The target was propanediol dehydratase from Syntrophomonadaceae, possibly a single domain of it: MRDLTAKETLSIVVCHEDGESARQLAEYASRGIEEEHMPVLLLPVATGNSIELARLACETSLLAVGVGIDQQGSISLTHFQMPADKPVLHAPSGSDTRKARLMGGNAARLYKRIPFIFE

The starting design was a 77-residue minibinder: QALSLFLSEEQQEQAVNYLEFLIYAYKDDPELPDKFADKYILEVAAELKDSGLEEDADEVIDSLKKAFKKLLKEHSQ

Predicted structure:
Amino acid sequence: MRDLTAKETLSIVVCHEDGESARQLAEYASRGIEEEHMPVLLLPVATGNSIELARLACETSLLAVGVGIDQQGSISLTHFQMPADKPVLHAPSGSDTRKARLMGGNAARLYKRIPFIFE
Amino acid sequence: QALSLFLSEEQQEQAVNYLEFLIYAYKDDPELPDKFADKYILEVAAELKDSGLEEDADEVIDSLKKAFKKLLKEHSQ
Repeated sequence: MRDLTAKETLSIVVCHEDGESARQLAEYASRGIEEEHMPVLLLPVATGNSIELARLACETSLLAVGVGIDQQGSISLTHFQMPADKPVLHAPSGSDTRKARLMGGNAARLYKRIPFIFE
Repeated sequence: QALSLFLSEEQQEQAVNYLEFLIYAYKDDPELPDKFADKYILEVAAELKDSGLEEDADEVIDSLKKAFKKLLKEHSQ
């Protein structure tokens, strides 16, 4: 992971594994965050499941909110105040771009402490 | 459960997980139970009502209050 500036980390962080599918889901999650008017930082990470990546993301984020996306298409959302193994939201493997965009919107809503968009 | 009558399994999980996050975020607030029941449960119910569950709002509110009380009990140990 390259050195990050404080300005870059003043964002909701989306960590994703390598691969076209995980990168595409991360791009859609980022669009969901931006649609809720929040800054986002995308970080590619070599390995990790979505829960581990969401934890890394929320620990990197000065906004304390992280999204993790793995090669299996699982997506997790968490906050620094949650236990490390207990994400706030977890979508199992095989998520599509619609779920990723919704998860991004809900990441922004988590920061704002307003209700999620409920599917 | 009462939530299962009016919500999909995913909606139920998301609503409960949101309320549980608020417990972690506000755990040192001595007014947490009263503020939670009045503010965030009503906001969750309002969001659900906007998605077309208007006739079920009171049942959802009651069920969310019961779920919240159970979560508080689990976290008070």

The site combined target strand residues H79, V88 and L89, helical residues K99, R109 and L110, and loop stretches around M82 and from R113 to E119. The binder met it mainly with its first two helices. Below, residues numbered up to 77 are the binder's, and higher numbers are the target's.

All structures, and all judgments of whether a mutation helped, hurt or preserved binding, came from computation rather than experiment. Each variant was made from, and compared with, the baseline, meaning the best design up to that point.

## Variant 1: F21V and Y26F

In the first helix, F21 lay against target H79, M82, V88, L110 and R113, while Y26 touched R113. The predicted effect of mutating both was strongly negative, and no reliable complex emerged. Valine probably underfilled the space occupied by the ring, although losing the Y26 hydroxyl may also have mattered.

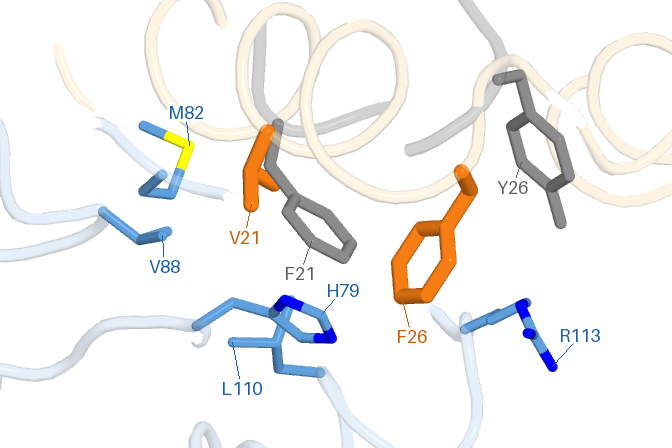
F21V and Y26F near target H79, M82, V88, L110 and R113, with old side chains gray, new ones orange and target residues blue. Here and below, any dashes link polar atoms that lie close in one sampled model; only those that persist from model to model count as bonds in the text.

## Variant 2: A15L

A15, in the first helix, touched target F118. The leucine variant was inferior by the score and could not be placed with confidence. The larger side chain may have crowded the helix against F118.

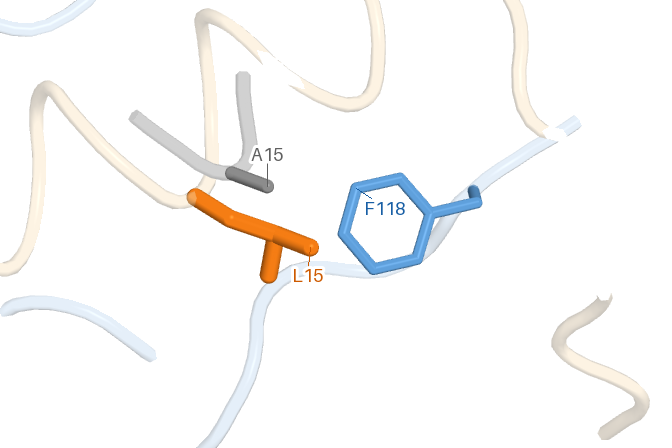
A15L beside target F118.

## Variant 3: Y18P

Y18, midway along the first helix, packed against the target loop from R113 to F116 and hydrogen-bonded to the R113 backbone. Proline had a large negative predicted effect, leaving no dependable binding geometry. It lacks both the ring's reach and a backbone NH, so it likely disrupted packing and helix together.

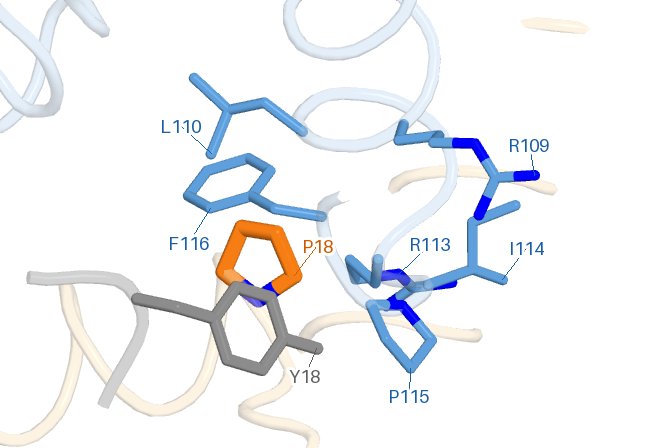
Y18P near target R113, I114, P115 and F116.

## Variant 4: Y18M

The same tyrosine, with its contacts along the R113 loop, was changed to methionine. This variant was far superior by the score and became the baseline.

M18 lacked the hydrogen bond but reached target L110 while still touching R113 and F116. Binder L22 gained contact with R113, and Y40 with R113 and I114, although the E10 salt bridge to K99 and the F21 contact with V88 disappeared. A flexible, nonpolar chain plausibly fitted this hydrophobic patch better and let its neighbors settle against the loop.

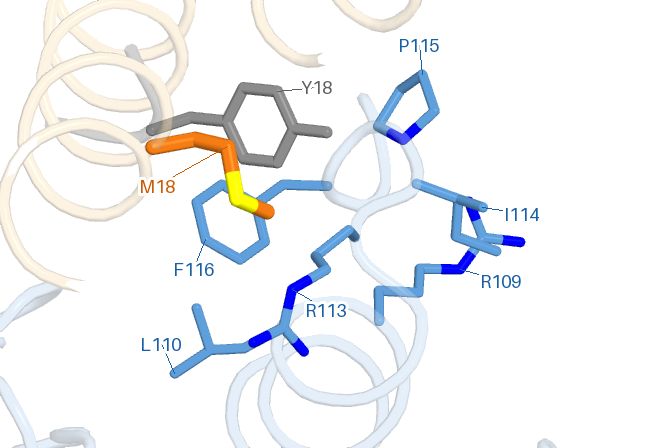
Y18M among target L110, R113, I114, P115 and F116.

## Variant 5: F21Y and A25G

F21 now packed against target H79, M82, L110 and R113, and A25, a turn further along, made a backbone hydrogen bond with Q81. Together these mutations were far inferior by the score, and the pose was uncertain. Burying a hydroxyl could be costly, and glycine could loosen the helix, but their effects were not separated.

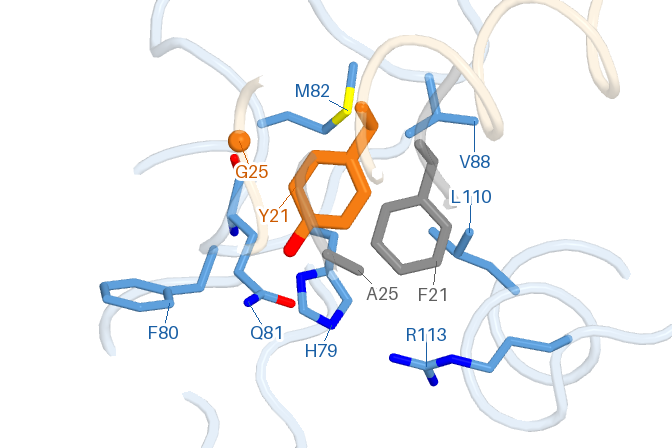
F21Y and A25G overlaid on the baseline pose, near target H79, Q81, M82, L110 and R113.

## Variant 6: Y24F

Y24, late in the first helix, rested on target M82 and P83. Removing its hydroxyl had a negative predicted effect. F24 kept those contacts, while binder E20 gained packing against K86 and Y40 lost contact with R113. These shifts offered no clear explanation.

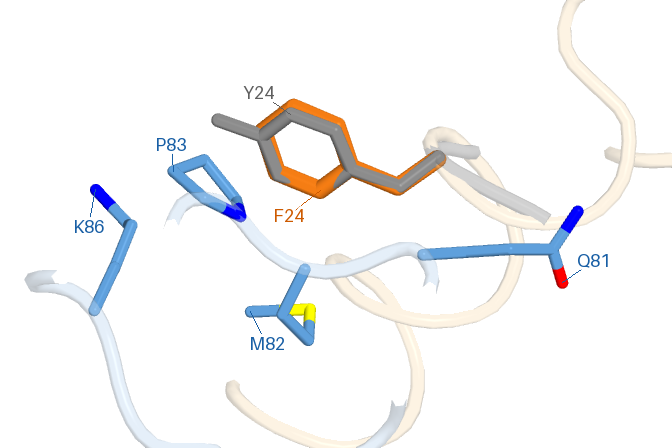
Y24F beside target M82, P83 and K86.

## Variant 7: M18I and E20D

M18 touched target L110, R113 and F116, and E20 formed a salt bridge with K86. The predicted effect was sharply negative, with no trustworthy complex to inspect. Both replacements preserved chemical character but shortened reach, so either branched isoleucine or the shorter acid might have failed to meet its partners.

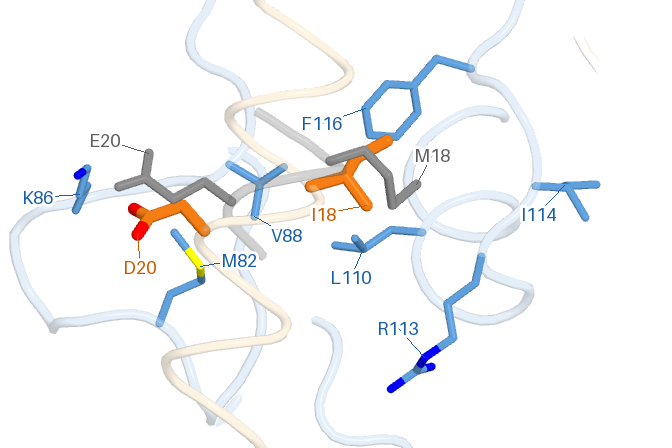
M18I and E20D overlaid on the baseline pose, near target K86, L110, R113 and F116.

## Variant 8: Y40H and E47D

In the second helix, Y40 covered target R113, I114 and P115 and hydrogen-bonded to the F116 backbone, while E47 lay against P115 and F118. By the score, the double mutant was greatly inferior, and its placement was unresolved. Smaller side chains may have left this loop poorly covered, though neither mutation was tested alone.

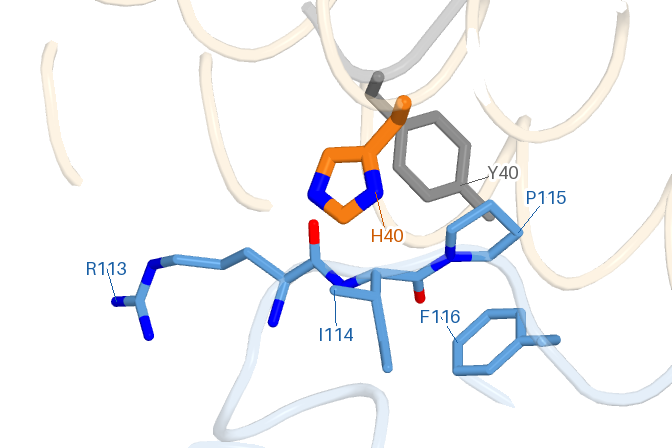
Y40H overlaid on the baseline pose, beside target R113, I114, P115 and F116.

## Variant 9: Q11E

Q11, early in the first helix, packed against target F118. The predicted effect of glutamate was positive, and the mutation was carried forward. E11 preserved that packing and added a hydrogen bond to the E119 backbone. A carboxylate is a good acceptor for a backbone NH, which may explain the gain.

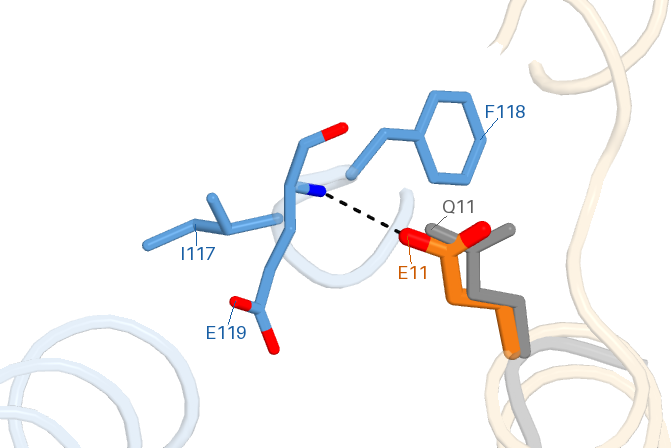
Q11E near target I117, F118 and E119.

## Variant 10: A25K

A25 made its backbone hydrogen bond with target Q81. Lysine proved far inferior by the score and gave no convincing pose. A backbone bond needs no particular side chain, so the likelier problem was fitting a long, positive residue close to the target, near R113.

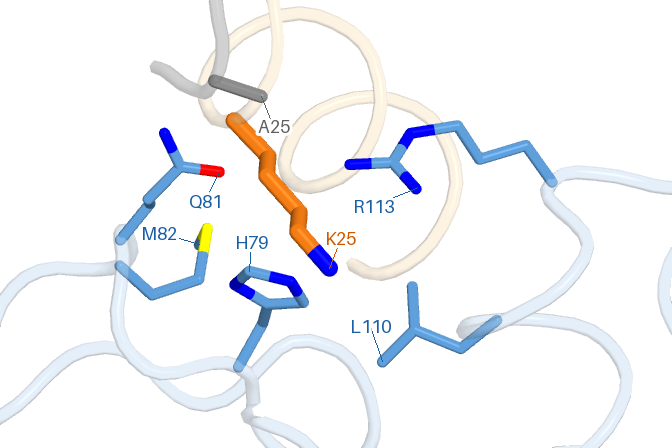
A25K overlaid on the baseline pose, near target H79, Q81, M82 and R113.

## Variant 11: N17A

N17, in the first helix, touched target V88 and hydrogen-bonded to its backbone. With alanine, the predicted effect was negative. A17 still touched V88, but the hydrogen bond was gone. That loss apparently outweighed gains elsewhere, including binder V44 packing against F118 and an E47 salt bridge to R109.

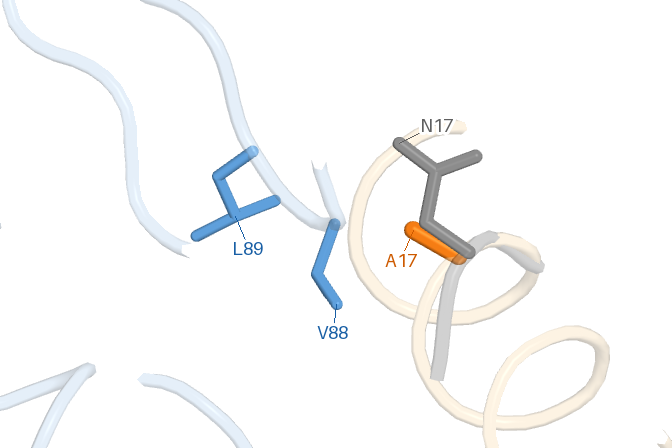
N17A beside target V88 and L89.

## Variant 12: A15L

This mutation was tried again on the current baseline, where A15 had no persistent target contact. The variant was far inferior by the score. This time L15 was modelled against target F118, but an added contact need not be favorable. As before, leucine may have been too bulky for the space.

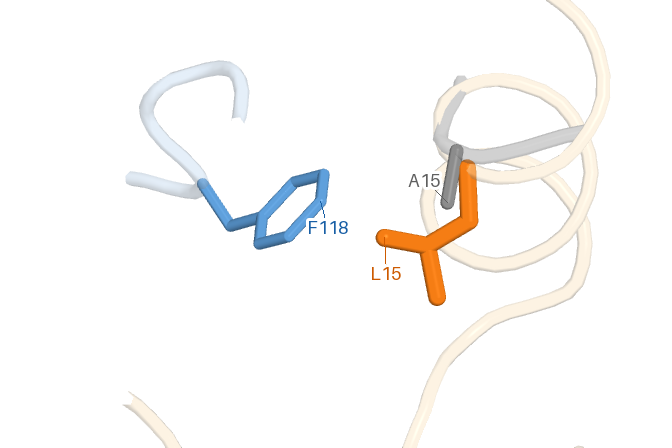
A15L next to target F118.

## Variant 13: L7Y and K39R

L7, in a loop before the first helix, touched target F118, whereas K39, in the second helix, made no lasting target contact. The pair had a positive predicted effect and entered the baseline.

Y7 retained the F118 contact, binder L48 gained one, and R39 still had no stable partner on the target. Better enclosure of the F118 ring was a plausible reason, but neither mutation could be credited individually.

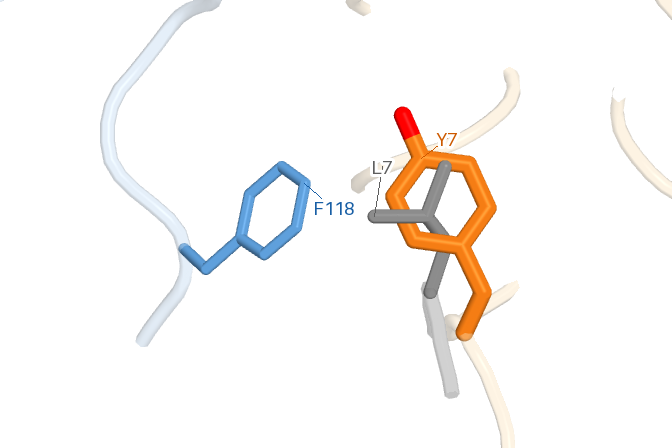
L7Y beside target F118.

## Variant 14: M18Y and A25I

M18 packed against target L110, R113 and F116, and A25 retained its backbone bond with Q81. A large negative effect was predicted, and no pose was well supported. Restoring tyrosine probably surrendered the earlier benefit of methionine, while branched isoleucine may have added crowding near Q81.

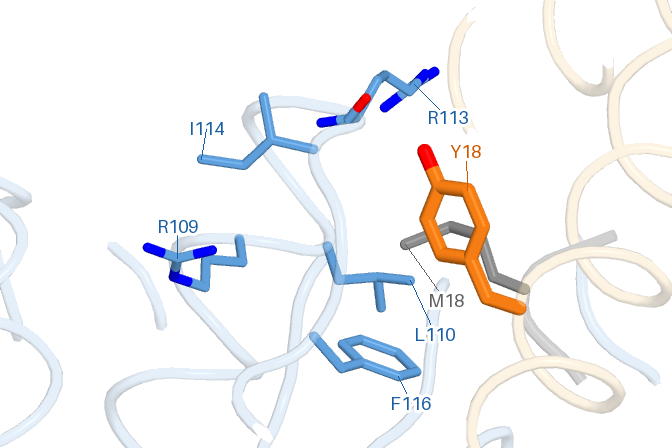
M18Y near target L110, R113, I114 and F116.

## Variant 15: A25K

Lysine was retested at A25, whose backbone was still bonded to target Q81. Again the variant was far inferior by the score and lacked a reliable pose. The repeat suggested that this position was poorly suited to a long, charged side chain.

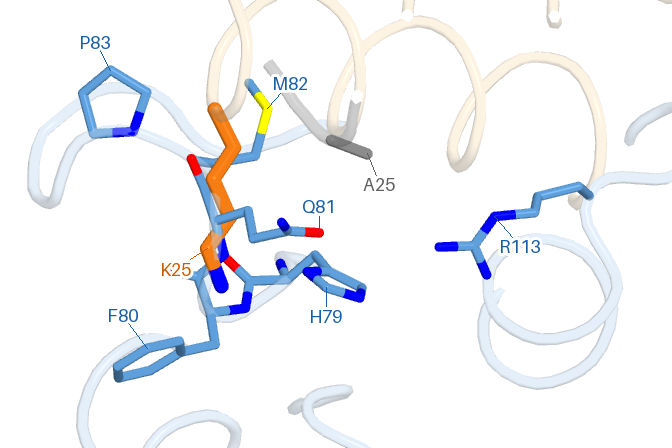
A25K overlaid on the baseline pose, near target Q81, M82, P83 and R113.

## Variant 16: F36E

F36, in the second helix, had no consistent contact with the target. The glutamate variant was superior by the score and was kept. E36 also stayed out of contact, but nearby binder R39 gained a hydrogen bond to the target R113 backbone. The benefit was probably indirect, perhaps because glutamate helped orient that arginine.

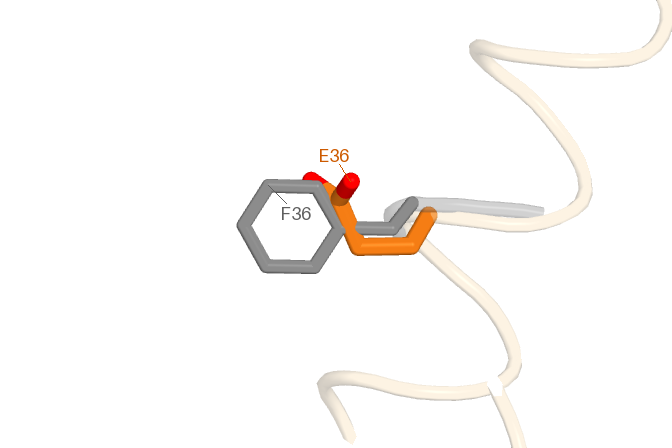
F36E, with no target residue close enough to be drawn.

## The resulting design

The best design carried L7Y, Q11E, Y18M, F36E and K39R. It was far superior to the start by the score, and its interface was predicted with confidence.

Its sequence was: QALSLFYSEEEQEQAVNMLEFLIYAYKDDPELPDKEADRYILEVAAELKDSGLEEDADEVIDSLKKAFKKLLKEHSQ

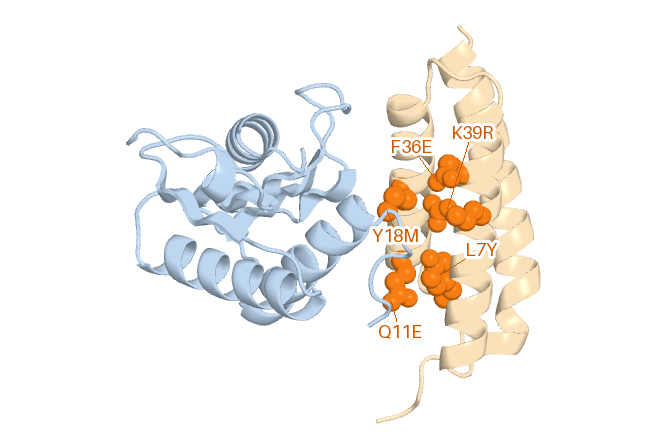
The final complex, with the target pale blue, the binder pale orange and side chains that differ from the start as orange spheres.

## What the target wanted

The predictions favored a nonpolar center, with flexible methionine at binder position 18 against target L110, R113 and F116, and phenylalanine at 21 against H79, M82 and L110. Around it, Y24 covered M82 and P83, Y40 lay along the R113 loop, and Y7, E11, E47 and L48 surrounded F118. Support for F21 and Y40 came only from their contacts and from paired mutations.

The favored polar residues often engaged the target's backbone: glutamate at 11 with E119, asparagine at 17 with V88, and arginine at 39, alongside E36, with R113. Binder glutamates 10, 20 and 47 paired with target K99, K86 and R109, though their separate contributions were untested.

The predictions favored keeping alanine at 15 and 25. They argued against leucine at 15, lysine at 25, proline at 18, and removing the polar groups of N17 or Y24.